# Mutating a minibinder against a DUF385 domain-containing protein

The target was a DUF385 domain-containing protein from Actinomycetes, and the sequence used may represent just one domain of it. The site lay mostly on helices, with contributions from a strand and nearby loops. It was rich in arginine, whose side chain offers both a positively charged tip and a hydrocarbon stem.

Target sequence: MLAVTHYRGADFLVSMLGPDASWVRDVEAAGGKAALRRQGRECPILLEEIPSEHRAQILRRYLAGAPGARPHLGLGPTAPLPEFHRIAPRHPVFRIHERPGSYVPRSARRDSRSEPRVAKTAVGS

The starting design was a 77-residue minibinder: MIITFESKGIKYSADMELSKNSARLEGVIDQNGIKYDPAVIEVKKDKKGRIIKASFLMEPKDINDHSAKEVTIDLNQ

Every structure and binding effect described here was predicted by computation, and none was measured. In each trial, a script applied one or more mutations to the best design so far, called the working design. All mutations were in the binder.

## Trial 1: p.Leu57Gly, p.Glu59Asp and p.Lys61Arg

The combination of p.Leu57Gly, p.Glu59Asp and p.Lys61Arg scored below the starting design and was dropped. On the binder's fifth strand, Leu57 had rested against target Arg60, Ala64 and Thr78, while Glu59 formed salt bridges with target Arg60 and Arg61. In the following loop, Lys61 had a backbone hydrogen bond to target Arg8.

The variant could not be placed reliably on the target. Removing the leucine side chain or shortening the acid could have loosened the fit, but their effects were not separated.

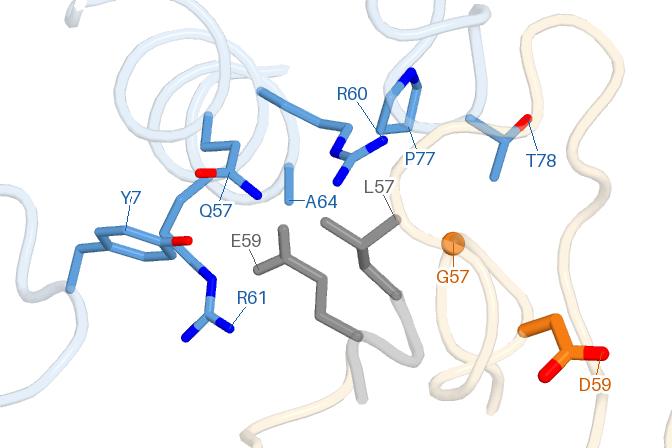
Binder p.Leu57Gly and p.Glu59Asp laid onto the earlier pose near target Arg60, Arg61, Ala64 and Thr78, with old side chains gray, new ones orange and target residues blue. In every panel, a dashed line is a polar contact in that particular model; only those that persist from model to model count as bonds in the text.

## Trial 2: p.Ile63Pro

On its own, p.Ile63Pro was computed to be unfavorable, so the starting design stayed. Binder Ile63, in a loop, had leaned on target Arg8, and no dependable pose emerged for the variant. Proline has less reach and restricts the backbone, either of which may have been costly in this particular sequence.

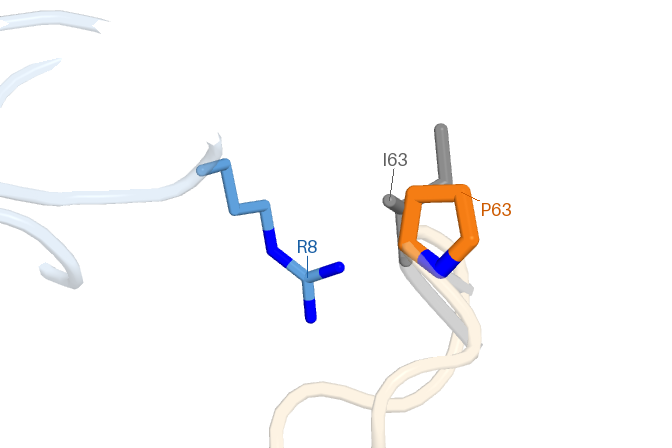
Binder p.Ile63Pro laid onto the earlier pose beside target Arg8.

## Trial 3: p.Glu17Ser, p.Ala39Ser and p.His66Gln

Together, p.Glu17Ser, p.Ala39Ser and p.His66Gln were expected to hurt binding and were not kept. Binder Glu17, on the second strand, had no consistent target contact, whereas Ala39, on the fourth, sat against target Arg61. The binder's loop residue His66 had made a backbone hydrogen bond to target Arg60 and lain against Leu81. With the new arrangement uncertain, the loss could not be assigned to any one mutation.

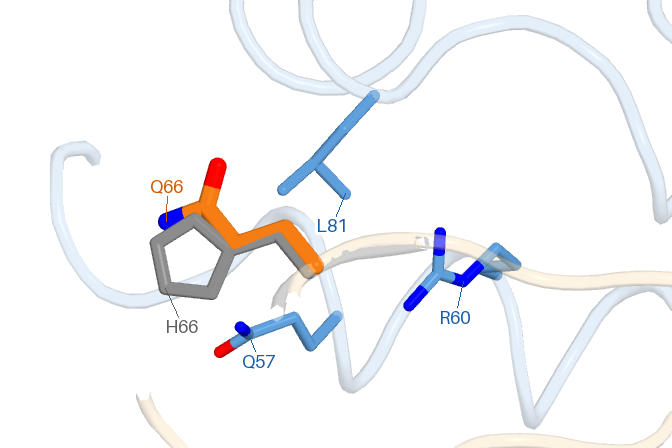
Binder p.His66Gln with target Gln57, Arg60 and Leu81.

## Trial 4: p.Leu57Tyr

The mutation p.Leu57Tyr was predicted to destabilize the complex, and leucine was retained. Binder Leu57 had fitted among target Arg60, Ala64 and Thr78, but the tyrosine variant had no clear placement. A long, rigid ring with a polar tip may have suited this patch less well than a branched aliphatic side chain.

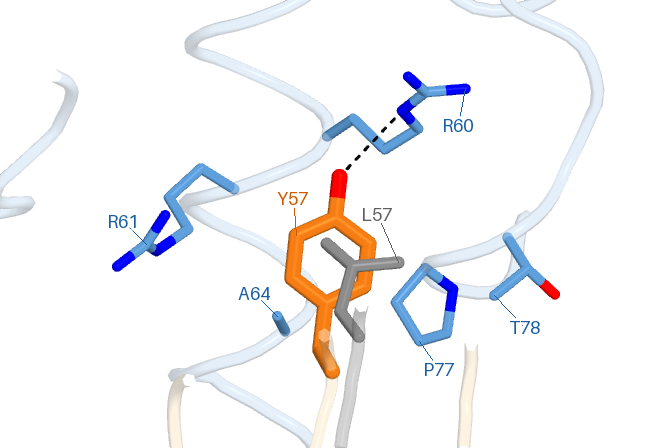
Binder p.Leu57Tyr with target Arg60, Ala64 and Thr78.

## Trial 5: p.Lys61Ala

With p.Lys61Ala, the binder scored above the starting design and became the working design. The backbone hydrogen bond between this loop position and target Arg8 was present before and after, so it did not require lysine. The contacts alone did not explain the gain. One plausible reading is that removing a positive charge eased repulsion from the arginine-rich site.

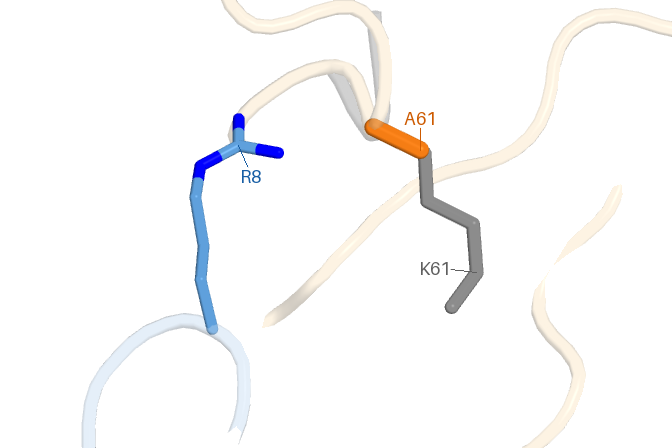
Binder p.Lys61Ala beside target Arg8.

## Trial 6: p.Glu59Tyr

Introducing p.Glu59Tyr was computed to be unfavorable, and the working design stood. Binder Glu59 had paired its negative charge with target Arg60 and Arg61. The variant's contacts were unresolved, but neutral tyrosine cannot form salt bridges, which probably contributed to the loss.

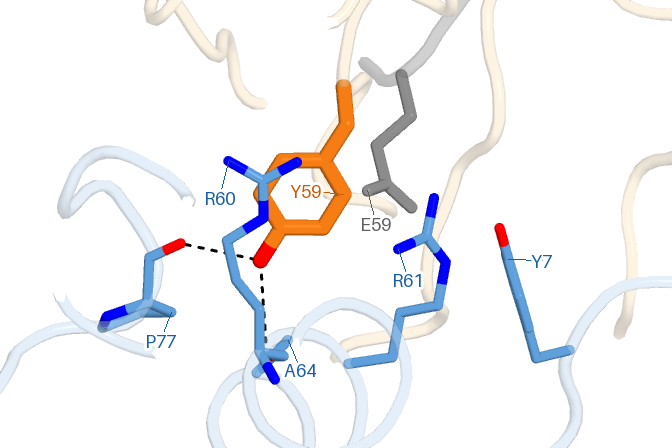
Binder p.Glu59Tyr with target Tyr7, Arg60 and Arg61.

## Trial 7: p.Ala68Glu

The p.Ala68Glu variant scored far below the working design and was discarded. Binder Ala68, in a loop, had tucked its methyl group against target Arg60, and no trustworthy pose was found with glutamate there. An acid beside an arginine can look attractive, but it needs room and suitable geometry. This one may have been too bulky, or too near binder Glu59, which already engaged the same arginine.

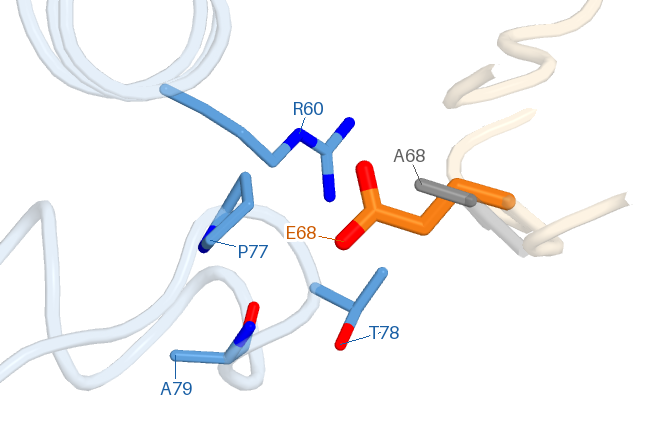
Binder p.Ala68Glu laid onto the earlier pose near target Arg60, Pro77 and Thr78.

## Trial 8: p.Glu59Arg

The charge reversal p.Glu59Arg was predicted to destabilize the complex greatly and was rejected. It put a positive side chain where binder Glu59 had bridged to target Arg60 and Arg61, and the binder's position became uncertain. Repulsion on top of lost attraction would explain why arginine fared worse here than neutral tyrosine.

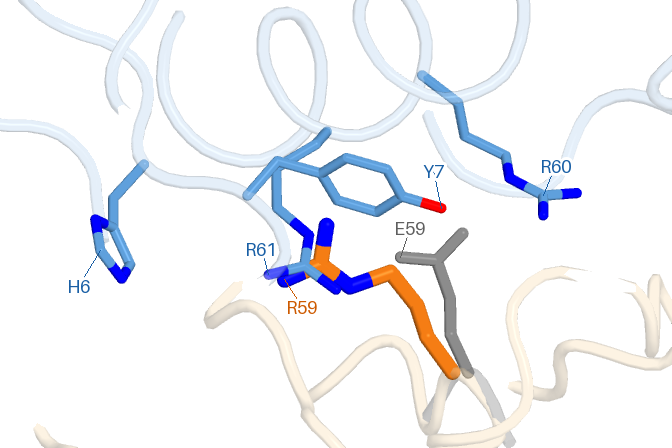
Binder p.Glu59Arg laid onto the earlier pose near target Tyr7, Arg60 and Arg61.

## Trial 9: p.Asp37Leu

The mutation p.Asp37Leu was predicted to stabilize the complex greatly, and it joined p.Lys61Ala in the working design. On the binder's fourth strand, Asp37 had made a salt bridge and a backbone hydrogen bond with target Arg61. Leucine gave up the salt bridge, preserved the backbone bond and settled against target Arg8.

Elsewhere, binder Pro38 gained a backbone hydrogen bond to target Arg61, and binder Glu59 gained both a hydrogen bond and close packing with target Tyr7. Nonpolar contact with an arginine, along with these adjustments, apparently outweighed the lost charge pair.

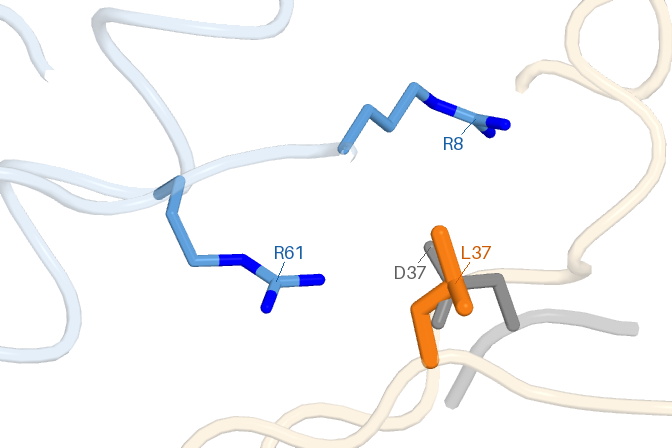
Binder p.Asp37Leu with target Arg8 and Arg61.

## Trial 10: p.Ile41Trp, p.Ala61Pro and p.Asp62Glu

Combining p.Ile41Trp, p.Ala61Pro and p.Asp62Glu was expected to hurt badly, and none was carried forward. Binder Ile41, on the fourth strand, had lain against target Pro77 and made a backbone hydrogen bond to Arg70. In the binder's loop, Ala61 had its backbone bond to target Arg8, which Asp62 only grazed.

The variant lacked a reliable pose. Tryptophan's bulk or proline's backbone restriction could have been responsible, but neither was tested alone.

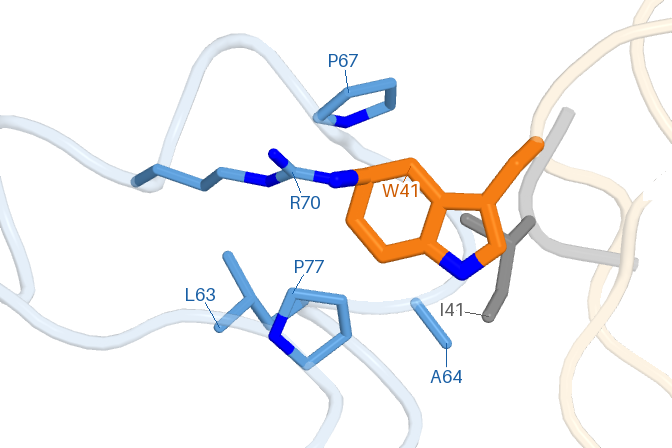
Binder p.Ile41Trp with target Ala64, Arg70 and Pro77.

## Trial 11: p.Ala39Ile

The substitution p.Ala39Ile was computed to be strongly unfavorable, so alanine stayed. Isoleucine maintained alanine's contact with target Arg61 and also reached target Ala64, as did binder Ile41. However, binder Glu59 lost its salt bridge to target Arg61. The larger side chain may have disturbed how that arginine sat, a reminder that added contact need not mean a better fit.

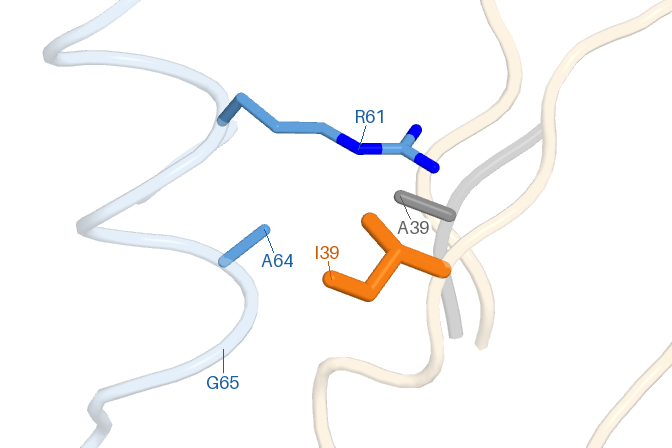
Binder p.Ala39Ile with target Arg61, Ala64 and Gly65.

## Trial 12: p.Ser22Thr, p.Ala39Glu and p.Glu70Ser

A variant carrying p.Ser22Thr, p.Ala39Glu and p.Glu70Ser scored below the working design and was set aside. Binder loop position 22 had no lasting target contact in either form, and position 70, on the sixth strand, merely brushed target Thr78 in both. Binder Glu39 still met target Arg61, now with a salt bridge, and added contact with Ala64. These seemingly useful contacts did not explain the decline.

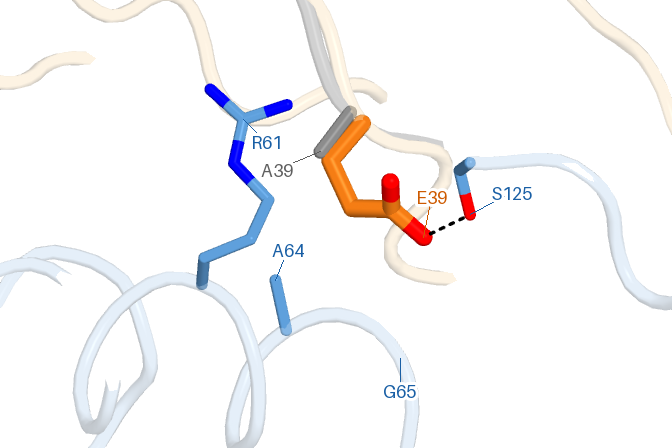
Binder p.Ala39Glu with target Arg61, Ala64 and Gly65.

## Trial 13: p.Leu37Tyr, p.Leu57Gly and p.Lys69Tyr

The set p.Leu37Tyr, p.Leu57Gly and p.Lys69Tyr was predicted to destabilize the complex severely and was dropped. Binder Leu37 had rested on target Arg8 with a backbone bond to Arg61, and binder Leu57 had covered target Ala64 and Thr78. Lys69, on the binder's sixth strand, had only skimmed that threonine. No convincing pose emerged, and replacing both interface leucines was a plausible, unproven cause.

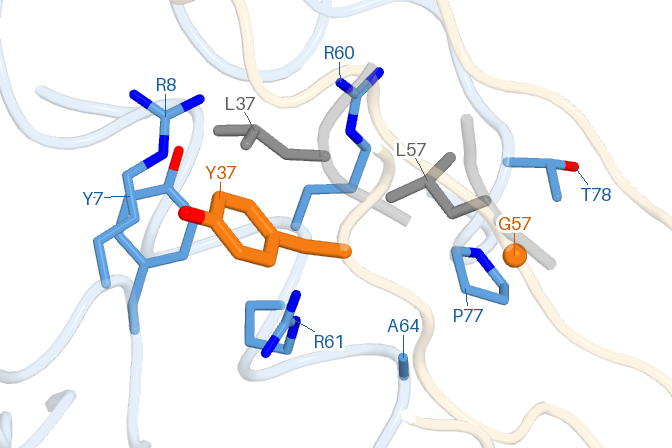
Binder p.Leu37Tyr and p.Leu57Gly with target Arg8, Arg61, Ala64 and Thr78.

## Trial 14: p.Glu59Ser, p.Pro60Gly and p.Glu70Asp

With p.Glu59Ser, p.Pro60Gly and p.Glu70Asp, the binder scored far below the working design, which was retained. By now, binder Glu59 engaged target Tyr7 and formed salt bridges with Arg8, Arg60 and Arg61. Its strand neighbor Pro60 had a backbone hydrogen bond to target Arg8, while binder Glu70 was peripheral.

The new contacts could not be established. Losing the acid at position 59 fitted the earlier results there, although glycine's flexibility might also have contributed.

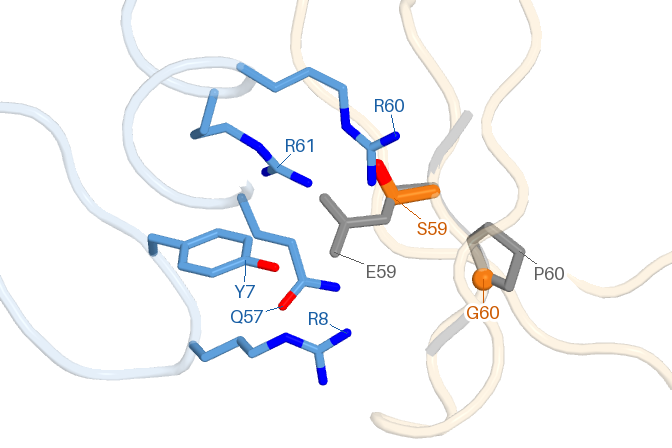
Binder p.Glu59Ser and p.Pro60Gly laid onto the earlier pose near target Tyr7, Arg8, Arg60 and Arg61.

## Trial 15: p.Asn21Leu, p.Ile41Phe and p.Glu70Ser

Jointly, p.Asn21Leu, p.Ile41Phe and p.Glu70Ser were computed to be highly unfavorable and were not adopted. Binder Asn21, in a loop, had no persistent target contact, and Glu70 had very little. That made binder Ile41, which met target Arg70 and Pro77, the likeliest source of trouble. An aromatic ring may have fitted poorly, but the accompanying mutations and an uncertain pose left this open.

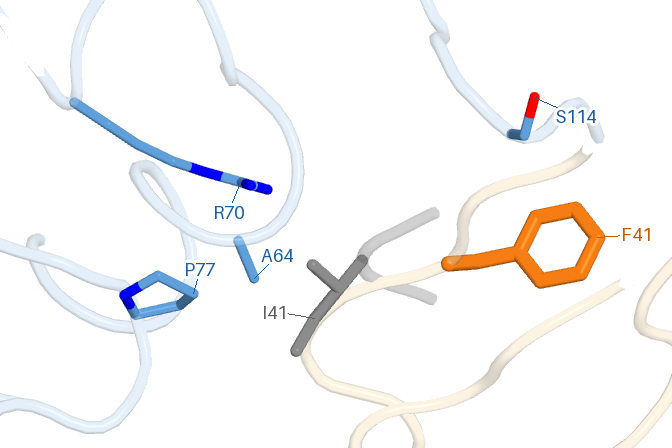
Binder p.Ile41Phe laid onto the earlier pose near target Ala64, Arg70 and Pro77.

## Trial 16: p.Val40Ser

The mutation p.Val40Ser was expected to hurt, and valine remained. Binder Val40, on the fourth strand, had made only glancing contact with target Ala64, and serine was similarly marginal against Ala64 and Gly65. The interface offered little explanation. Valine favors strand structure, so it may have been supporting the binder's own shape.

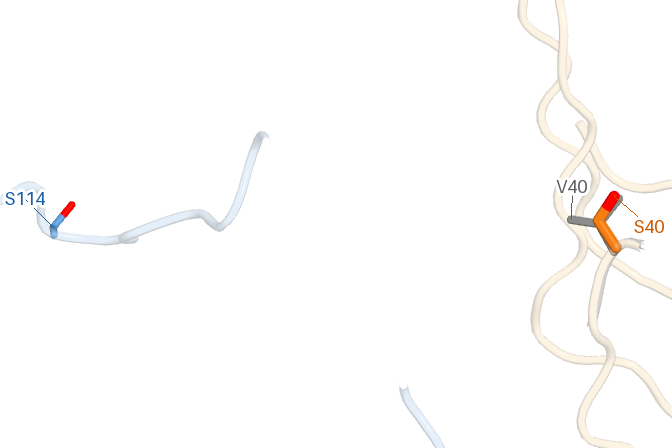
Binder p.Val40Ser with target Ser114.

## Trial 17: p.Ile41Arg

The p.Ile41Arg variant scored far below the working design and was discarded. Binder Ile41 had provided nonpolar contact with target Pro77 and a backbone bond to Arg70, whereas the variant had no well-defined placement. A long, positive side chain was probably a poor partner for a proline ring with another arginine nearby.

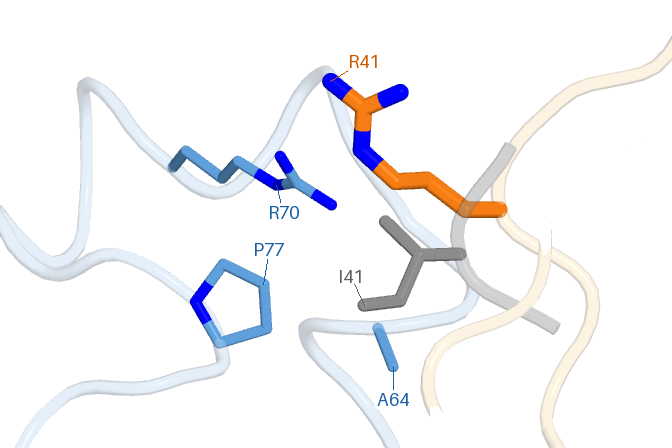
Binder p.Ile41Arg with target Ala64, Arg70 and Pro77.

## Trial 18: p.Ala39Gly

Making p.Ala39Gly was predicted to destabilize the complex substantially, so it was not kept. It removed the binder methyl group that had lain against target Arg61, and the resulting pose was unreliable. Glycine may have both left a gap and loosened the strand. Taken with the isoleucine result, this suggested a narrow size preference.

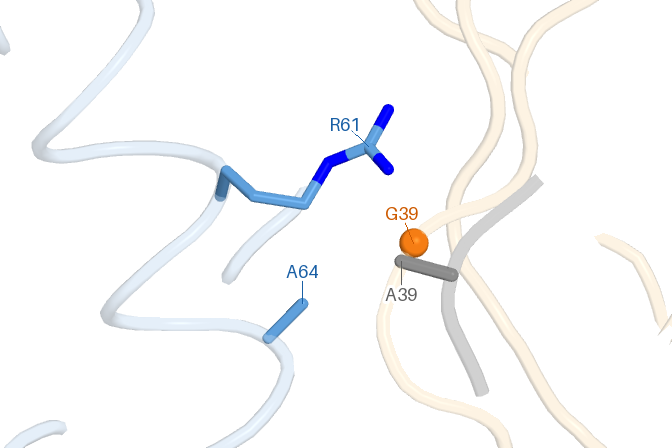
Binder p.Ala39Gly laid onto the earlier pose near target Arg61 and Ala64.

## Trial 19: p.Ile2Lys, p.Ile63Pro and p.His66Val

Together, p.Ile2Lys, p.Ile63Pro and p.His66Val were expected to help, and all entered the working design. Binder position 2, on the first strand, had no regular target contact before or after. Binder Ile63 had leaned on target Arg8 and made a backbone hydrogen bond to Gln57, while Pro63 only grazed Arg8. Binder Val66 preserved histidine's backbone bond to target Arg60 and its contact with Leu81.

Valine may have suited that nonpolar leucine, but the contacts did not account for the gain, and no single mutation could be credited. Since p.Ile63Pro alone had been unfavorable in the starting design, either its effect depended on context or its companions outweighed it.

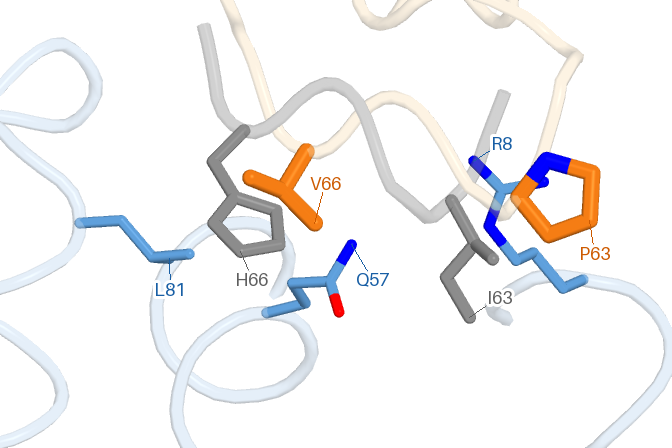
Binder p.His66Val and p.Ile63Pro with target Arg8, Gln57 and Leu81.

## The resulting design

The best design overall came from trial 19 and carried p.Ile2Lys, p.Asp37Leu, p.Lys61Ala, p.Ile63Pro and p.His66Val. It scored far above the starting design, and its interface was predicted with confidence.

Final sequence: MKITFESKGIKYSADMELSKNSARLEGVIDQNGIKYLPAVIEVKKDKKGRIIKASFLMEPADPNDVSAKEVTIDLNQ

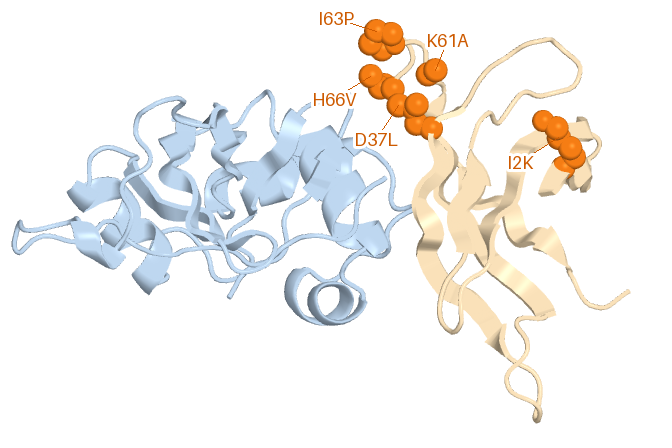
The whole final complex, with the target pale blue, the binder pale orange and side chains that differ from the start as orange spheres.

## What this target wants from a binder

The predictions favored an interface carried by the binder's fourth and fifth strands and the following loop, with aliphatic side chains of well-matched size. Binder Leu37 lay against target Arg8, Ala39 against target Arg61, Ile41 against target Pro77, and Leu57 against target Ala64 and Thr78. Alanine was also preferred to glutamate at binder position 68, beside target Arg60.

Negative charge was favored selectively. Every variant replacing binder Glu59 scored lower, and in the final model it formed a salt bridge with target Arg60 and a hydrogen bond with Tyr7. Backbone hydrogen bonds completed the interface, linking binder positions 37 and 38 to target Arg61, 41 to Arg70, 60 and 61 to Arg8, and 66 to Arg60. Small, neutral alanine was preferred to lysine at binder position 61, and valine was accommodated at 66, against target Leu81.

The predictions argued against positive charge at binder positions 41, 59 and 61, against enlarging or removing the side chain at 39, and against serine at 40 or tyrosine at 57. Aromatic rings at 37 and 41 were suspect too, though tested only in combinations. Above all, they did not favor answering every arginine with an acid: at binder positions 37 and 68, a nonpolar side chain was computed to do far better.